The target is a DNA-binding transcriptional regulator of the MarR family.

Target sequence: MADGEHALDARQLHAWRVFIQMQEHLRSRIEQQLQASSGLSMADYSVLSVLAGAGSGRLRAHELGDKLGWEKSRLHHQLTRMTKRGLVERRAGPARAVHVELTDQGWAALTEAAPRHSAHVRELVMAPLTDQEVDQLAGISAKLLDRFQRSAP

Starting minibinder: SKEEEEERRKISLEVLKELIPILEKYKSKTAKILIKELKKAIKKSESKSPEVLEGYVDFFAELAKLVAKASQ

A model of the two together, with the target as the first chain:
């Protein structure tokens, strides 16, 4: 075996390719359902759902970006589009901190979309999996997410 | 079956209705908005599949927990 630190072996390459193909198809299916049922993009939905998850519907812009895994310019452009559609507001706070908050229209859009999105995910992803496979998916995903969110030397 | 679907709808509606008095305990803007949206969902429940109604239960139950935690 060549220096294994630099190359994927056959099992690893296969797993990676299947994962990438699966996630690309999943994204396409979710985008189609969100657009058809609510007129939202996946990016719209992600912003709405993360804000709602704060309990208040409001987060500092940098906190929102961190939770989404988005860099500042991507977040800024998305929030600009959503502000124009009346889904969110941006407000300046103390120390030049920008806050992002769901509007009443943003809450209504999320309330309409989220239950249908949940039903779609259950049918598309969860129904074909056993309970054990769902736990395995959660475990694998959490392990990788923890690594991505930590600073690595 | 139709009987299983009607039972699922009944259960989901009962849970949604019970979330209203739970949310009414809190004075936050978010709680008021959620009560408004919850009442709309209940009013329009006959147009929704059992799967979608269960999604509404999951959504509102989770948010009620978040509102309760934020009120601590």
């Amino acid at each position: 075996m060549a220096d294994g630190e630099h190359a994927l072996d056959a099992r690893q390459l296969h797993a990676w390719r299947v994962f990438i193909q699966m996630q690309e198809h999943l994204r396409s299916r979710i985008e189609q359902q969100l657009q058809a049922s609510s007129g939202l993009s996946m990016a719209d939905y992600s912003v709405l759902s993360v804000l709602a998850g704060a309990g208040s519907g409001r987060l500092r812009a940098h906190e929102l970006g961190d939770k989404l895994g988005w860099e500042k310019s991507r977040l800024h452009h998305q929030l600009t589009r959503m502000t124009k559609r009346g889904l969110v507001e941006r407000r300046a706070g103390p120390a030049r901190a920008v806050h992002v908050e769901l509007t009443d229209q943003g809450w209504a859009a999320l309330t309409e979309a989220a239950p249908r999105h949940s039903a779609h995910v259950r049918e598309l992803v969860m129904a074909p999996l056993t309970d054990q496979e769902v736990d395995q998916l959660a475990g694998i995903s959490a392990k990788l997410l923890d690594r991505f969110q930590r600073s690595a030397p | 079956s139709k009987e299983e679907e009607e039972e699922r709808r009944k259960i989901s509606l009962e849970v949604l209705k019970e979330l209203i008095p739970i949310l009414e305990k809190y004075k936050s803007k978010t709680a008021k908005i959620l009560i408004k949206e919850l009442k709309k969902a209940i009013k329009k429940s006959e147009s929704k599949s059992p799967e979608v109604l269960e999604g509404y239960v999951d959504f509102f139950a989770e948010l009620a927990k978040l509102v309760a935690k934020a009120s601590q």

All structures and binding outcomes here are computed predictions, not measurements.

The first variant changes the binder's threonine 30 to arginine and glutamate 37 to alanine. Thr30 hydrogen-bonds to the backbone of target Ser56 and rests against target Trp107, while Glu37 meets target Ala108 and Thr111. The pair is predicted to be strongly affinity-reducing, so the starting design remains the incumbent. The variant cannot be placed reliably on the target, leaving no contacts to interpret.

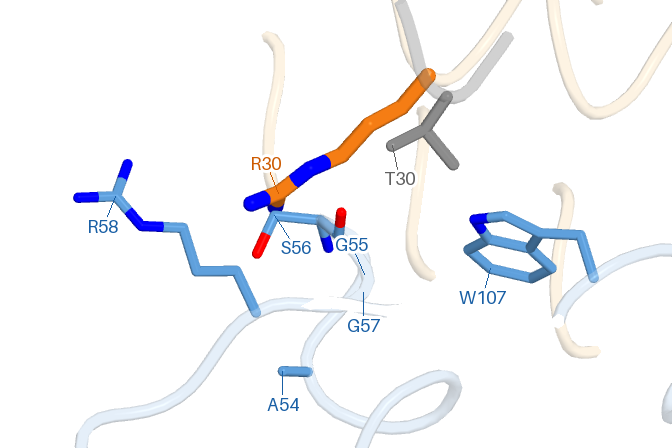
Threonine 30 to arginine, overlaid on the earlier pose near target Ser56 and Trp107, with the old side chain gray, the new one orange and target residues blue. In every panel, a dashed line is a polar contact in that particular model; the text counts only contacts that most of the models share.

Next come tyrosine 56 to phenylalanine and leucine 66 to tyrosine, at positions touching target Pro115 and Gly53, respectively. Against the incumbent, predicted binding is weaker. Both new rings keep the same partners, so the contacts do not explain the loss.

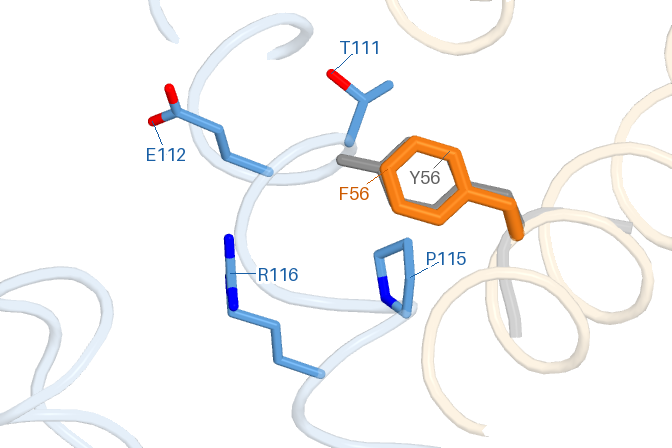
Tyrosine 56 to phenylalanine, beside target Pro115.

Glutamate 51 to tyrosine, phenylalanine 60 to tyrosine and leucine 66 to histidine are tested together. On the target, the glutamate grazes Ala119 and Arg122, the phenylalanine meets Thr111, and the leucine meets Gly53. With these mutations, modelled affinity falls sharply. All three positions keep their partners, and contacts even appear elsewhere. Burying a new hydroxyl at position 60 may be costly, but no mutation is isolated.

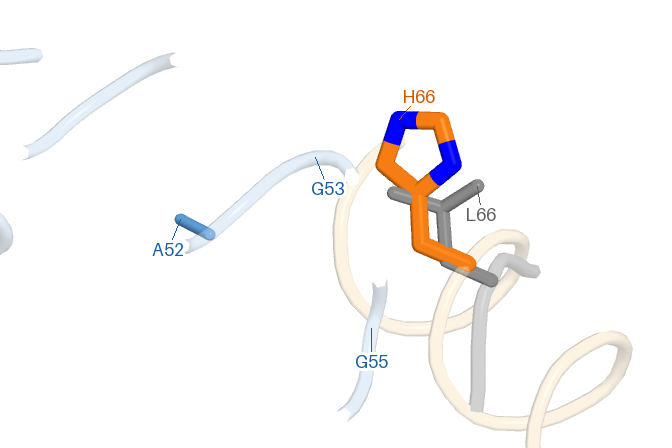
Leucine 66 to histidine, near target Ala52, Gly53 and Gly55.

Another variant combines glutamate 37 to arginine, lysine 40 to arginine and glycine 55 to isoleucine. The glutamate lies against target Ala108 and Thr111, while the lysine skims target Ala108 and the glycine target Pro115. The computed verdict is a severely impaired binder. Binder Arg37 keeps the same neighbors, Arg40 finds no lasting partner, and Ile55 reaches target Pro115 and Ala119. The added bulk or positive charge may fit poorly.

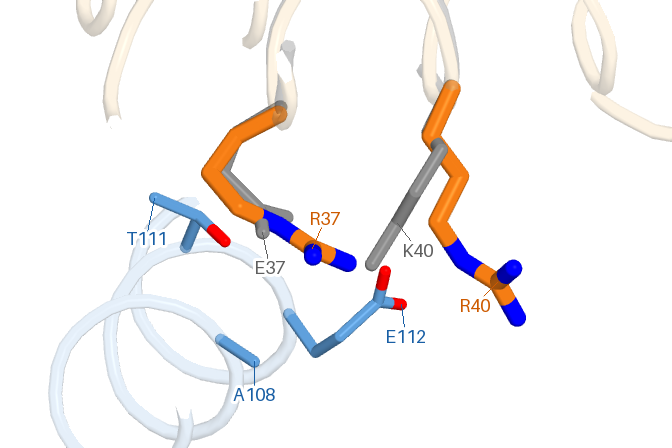
Glutamate 37 to arginine and lysine 40 to arginine, near target Ala108, Thr111 and Glu112.

Glutamate 37 to aspartate comes with glutamate 54 to glutamine and phenylalanine 59 to leucine. Binder Glu37 contacts target Ala108 and Thr111, Glu54 brushes target Arg122, and Phe59 covers target Leu110, Thr111 and Ala114. For predicted binding, the set is detrimental. Asp37 retains its partners, Gln54 has no stable contact, and Leu59 trades target Leu110 for Pro115. Leucine may fill this patch less well than a ring.

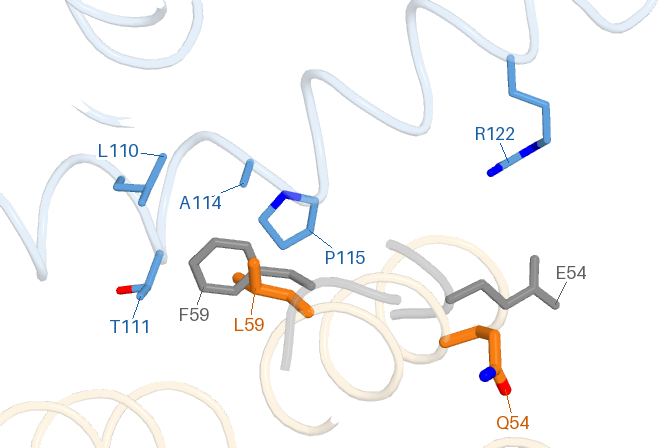
Phenylalanine 59 to leucine and glutamate 54 to glutamine, with target Leu110, Ala114 and Arg122.

Glutamate 37 to glutamine, beside target Ala108 and Thr111, is paired with aspartate 58 to tyrosine, which replaces a salt-bridge partner of target Arg122. The variant is predicted to underperform the incumbent. Gln37 adds a hydrogen bond to target Thr111, but Tyr58 holds on to nothing. The lost charge pair plausibly outweighs the new bond.

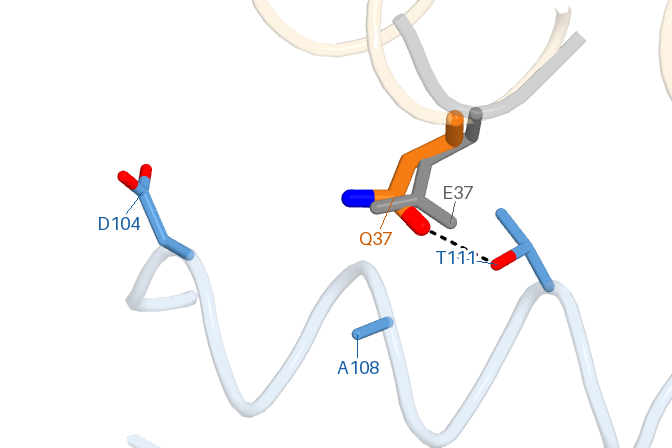
Glutamate 37 to glutamine, near target Asp104, Ala108 and Thr111.

Isoleucine 33 to methionine, valine 52 to arginine and phenylalanine 59 to tyrosine follow. The original residues touch, respectively, target Trp107, Arg116, and the patch of Leu110, Thr111 and Ala114. The combination is computed to be roughly affinity-neutral, and the incumbent stays. Met33 adds target Asp104, while Tyr59 keeps its patch, reaches target Pro115 and hydrogen-bonds to target Thr111. Arg52 forms a salt bridge with target Glu112 but sits near target Arg116, where repulsion may offset the gains.

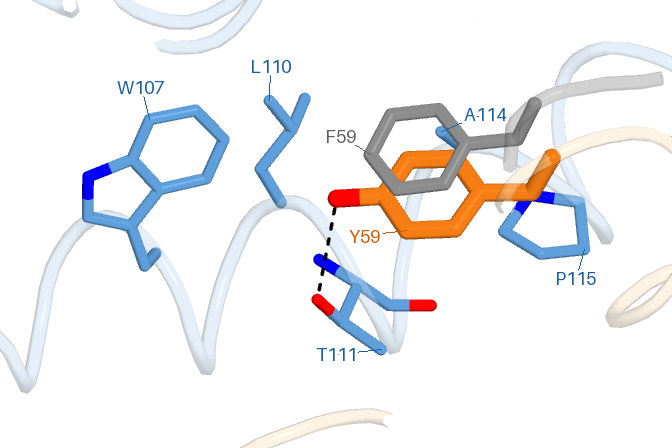
Phenylalanine 59 to tyrosine, among target Leu110, Thr111, Ala114 and Pro115.

Glycine 55 to valine and leucine 66 to tryptophan enlarge residues that skim target Pro115 and rest on target Gly53, respectively. Compared with the incumbent, expected binding is much weaker. Val55 meets target Pro115 and Ala119, and Trp66 spreads onto target Ala52, but binder Phe59 loses target Leu110. The extra bulk may shift the binder's third helix, which carries all three.

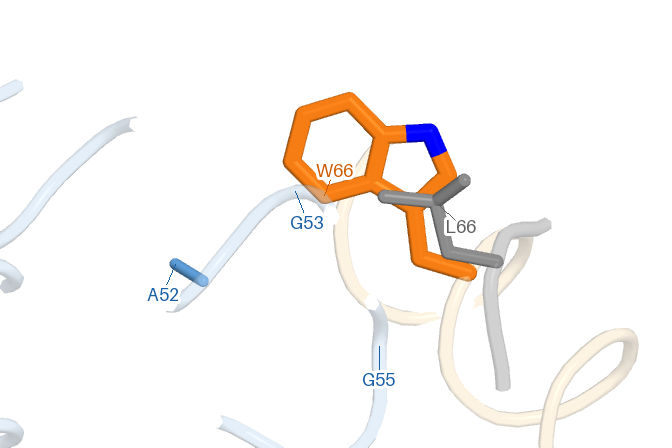
Leucine 66 to tryptophan, near target Ala52, Gly53 and Gly55.

Valine 52 to glycine and aspartate 58 to leucine alter a neighbor of target Arg116 and the salt-bridge partner of target Arg122. With both introduced, predicted affinity drops steeply. Gly52 only grazes target Pro115, and Leu58 has no persistent contact. Lost packing and charge pairing probably contribute, and glycine may also loosen the helix.

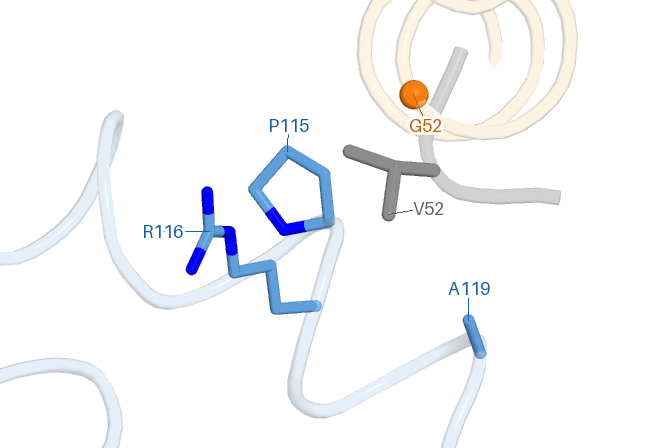
Valine 52 to glycine, near target Pro115, Arg116 and Ala119.

Lysine 48 to asparagine joins valine 52 to serine and aspartate 58 to asparagine. The lysine, in a loop, lies near the like charge of target Arg116, which the valine touches; the aspartate pairs with target Arg122. The modelled verdict is an impaired binder. Neither asparagine engages the target steadily, and Ser52 merely brushes target Arg122. New salt bridges from binder Lys44 and Glu51 to target Glu112 and Arg116 apparently fail to compensate.

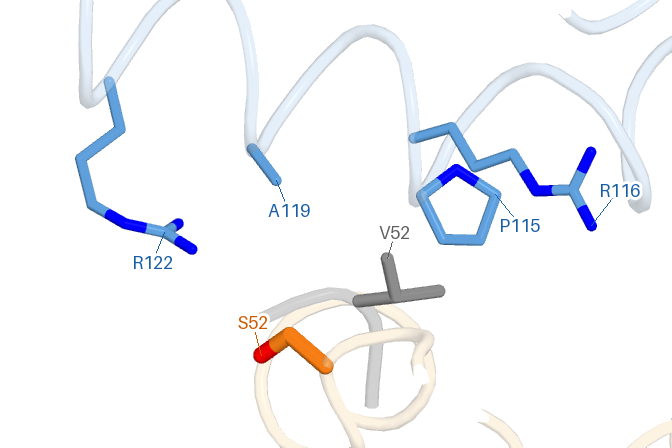
Valine 52 to serine, near target Arg116 and Arg122.

Threonine 30 to serine accompanies glutamate 37 to glutamine. The threonine contacts target Ser56 and Trp107, and the glutamate target Ala108 and Thr111. For binding, the pair is predicted to be highly detrimental. Ser30 keeps the backbone hydrogen bond, yet both it and binder Leu34 lose target Trp107, onto which Gln37 shifts. This suggests that the hydrogen bond cannot make up for disturbed packing around the tryptophan.

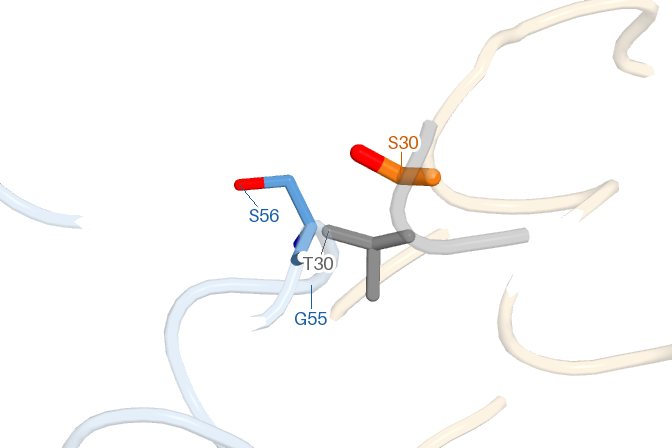
Threonine 30 to serine near target Gly55 and Ser56, with the old binder overlaid on the new pose.

The next mutations are glutamate 51 to isoleucine and phenylalanine 59 to arginine. The glutamate lightly touches target Ala119 and Arg122, while the ring covers target Leu110, Thr111 and Ala114. As modelled, the variant falls far short of the incumbent. Ile51 settles on target Ala119, but Arg59 retains only target Ala114. A charged group probably suits this largely nonpolar patch poorly.

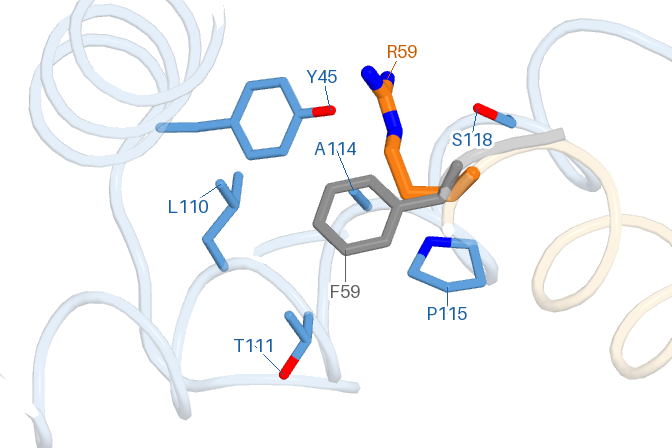
Phenylalanine 59 to arginine, near target Leu110, Thr111 and Ala114.

Glutamate 37 to serine and lysine 40 to phenylalanine change two residues facing target Ala108. The glutamate also meets target Thr111, while the lysine's contact is faint. The predicted classification is strongly affinity-reducing. No dependable bound arrangement emerges, so the cause stays open.

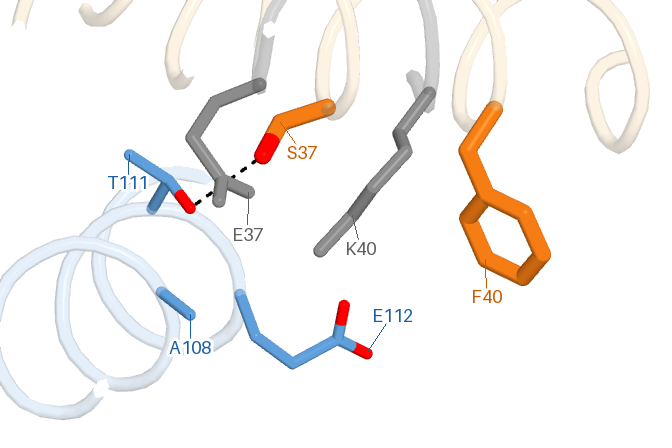
Glutamate 37 to serine and lysine 40 to phenylalanine, with target Ala108, Thr111 and Glu112.

Glycine 55 to aspartate, leucine 63 to glutamine and leucine 66 to asparagine all lie on the binder's third helix. The glycine skims target Pro115, and the leucines touch target Ala52 and Gly53, respectively. Against the incumbent, predicted binding is stronger, and all three mutations are carried forward. Asp55 rests on target Pro115 and forms a salt bridge with target Arg122. Gln63 moves to target Trp107, Asn66 stays on target Gly53, and binder Ala70 gains target Gly55. The new charge pair, unavailable to valine or isoleucine, is a plausible contributor, though the credit cannot be divided.

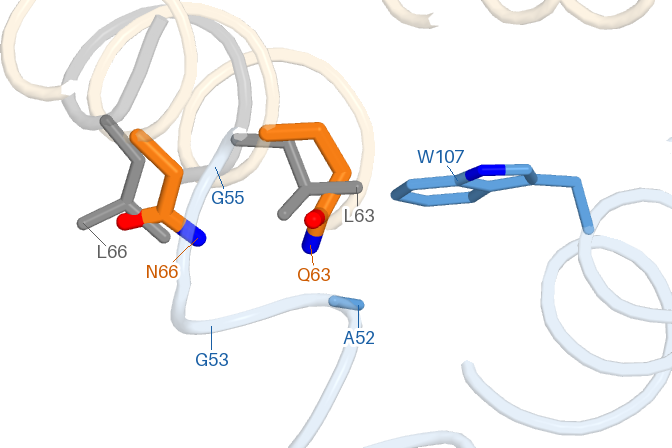
Leucine 66 to asparagine and leucine 63 to glutamine, near target Ala52, Gly53 and Trp107.

The new incumbent receives threonine 30 to valine, tyrosine 56 to tryptophan and asparagine 66 to threonine. On the target, the original threonine engages Ser56 and Trp107, the tyrosine Pro115, and the asparagine Gly53. With these introduced, computed affinity falls greatly. Val30 keeps both neighbors without the hydrogen bond, Trp56 stays on target Pro115, and Thr66 adds target Gly55. Binder Lys48 again approaches the like charge of target Arg116, but the contacts identify no clear cause.

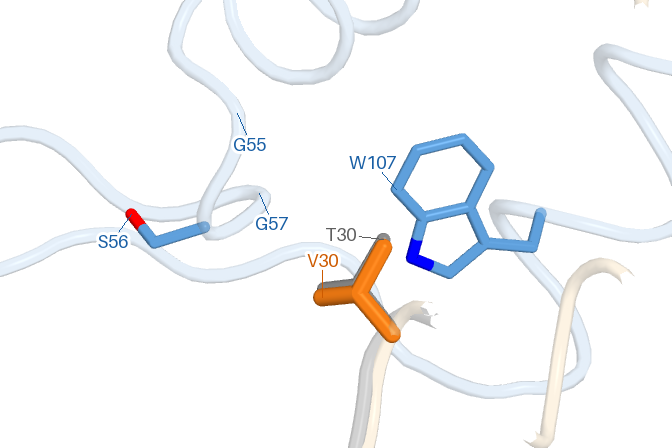
Threonine 30 to valine, near target Ser56 and Trp107.

From the same incumbent, threonine 30 to valine is paired with glutamate 37 to leucine. The threonine hydrogen-bonds to target Ser56 and touches Trp107, and the glutamate meets target Ala108 and Thr111. The predicted verdict is an improved binder, and both mutations are kept. Val30 lies against target Ser56 and Trp107, while Leu37 keeps its position's partners and adds that tryptophan. Fuller nonpolar cover of the ring likely helps. The preceding loss therefore probably involves valine's companion mutations.

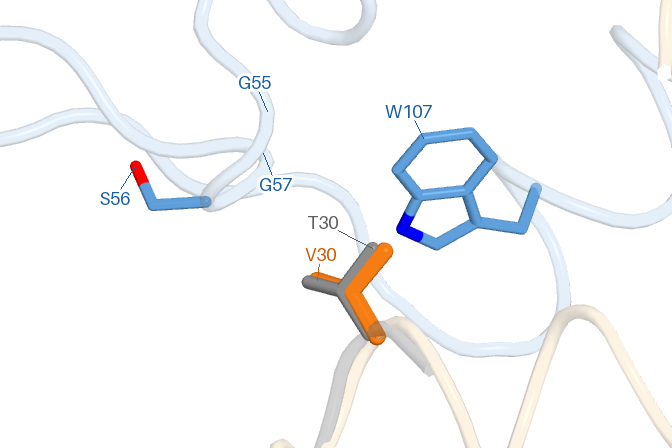
Threonine 30 to valine, with target Gly55, Ser56, Gly57 and Trp107.

This variant is the best overall, predicted to bind far better than the start. It carries Val30, Leu37, Asp55, Gln63 and Asn66.

Final sequence: SKEEEEERRKISLEVLKELIPILEKYKSKVAKILIKLLKKAIKKSESKSPEVLEDYVDFFAEQAKNVAKASQ

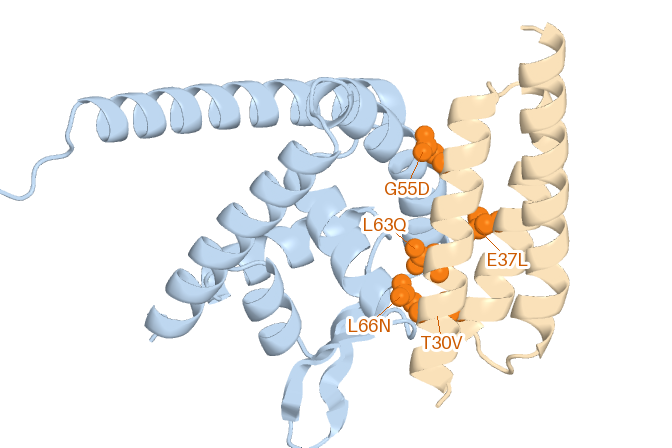
The final complex, with the target pale blue, the binder pale orange and side chains that differ from the start as orange spheres.

The predictions favor a binder that surrounds target Trp107 with aliphatic side chains at positions 30, 33, 34 and 37, with Gln63 alongside. The hydrogen bond at position 30 appears dispensable. They also favor aromatic rings at binder positions 56, 59 and 60, over target Leu110, Thr111, Ala114 and Pro115, and an aspartate at 55 to pair with target Arg122. Binder Asp58 seems worth keeping: every variant replacing it fares worse, although its salt bridge is absent from the final interface. At position 66, a compact asparagine touches target Gly53 and hydrogen-bonds to the backbone of target Ala52.

Because the mutations come in groups, the warnings are tentative. The predictions disfavor variants with arginine or serine at binder position 30, short side chains at 37 or 52, branched nonpolar residues at 55, leucine or arginine at 59, and rings at 66.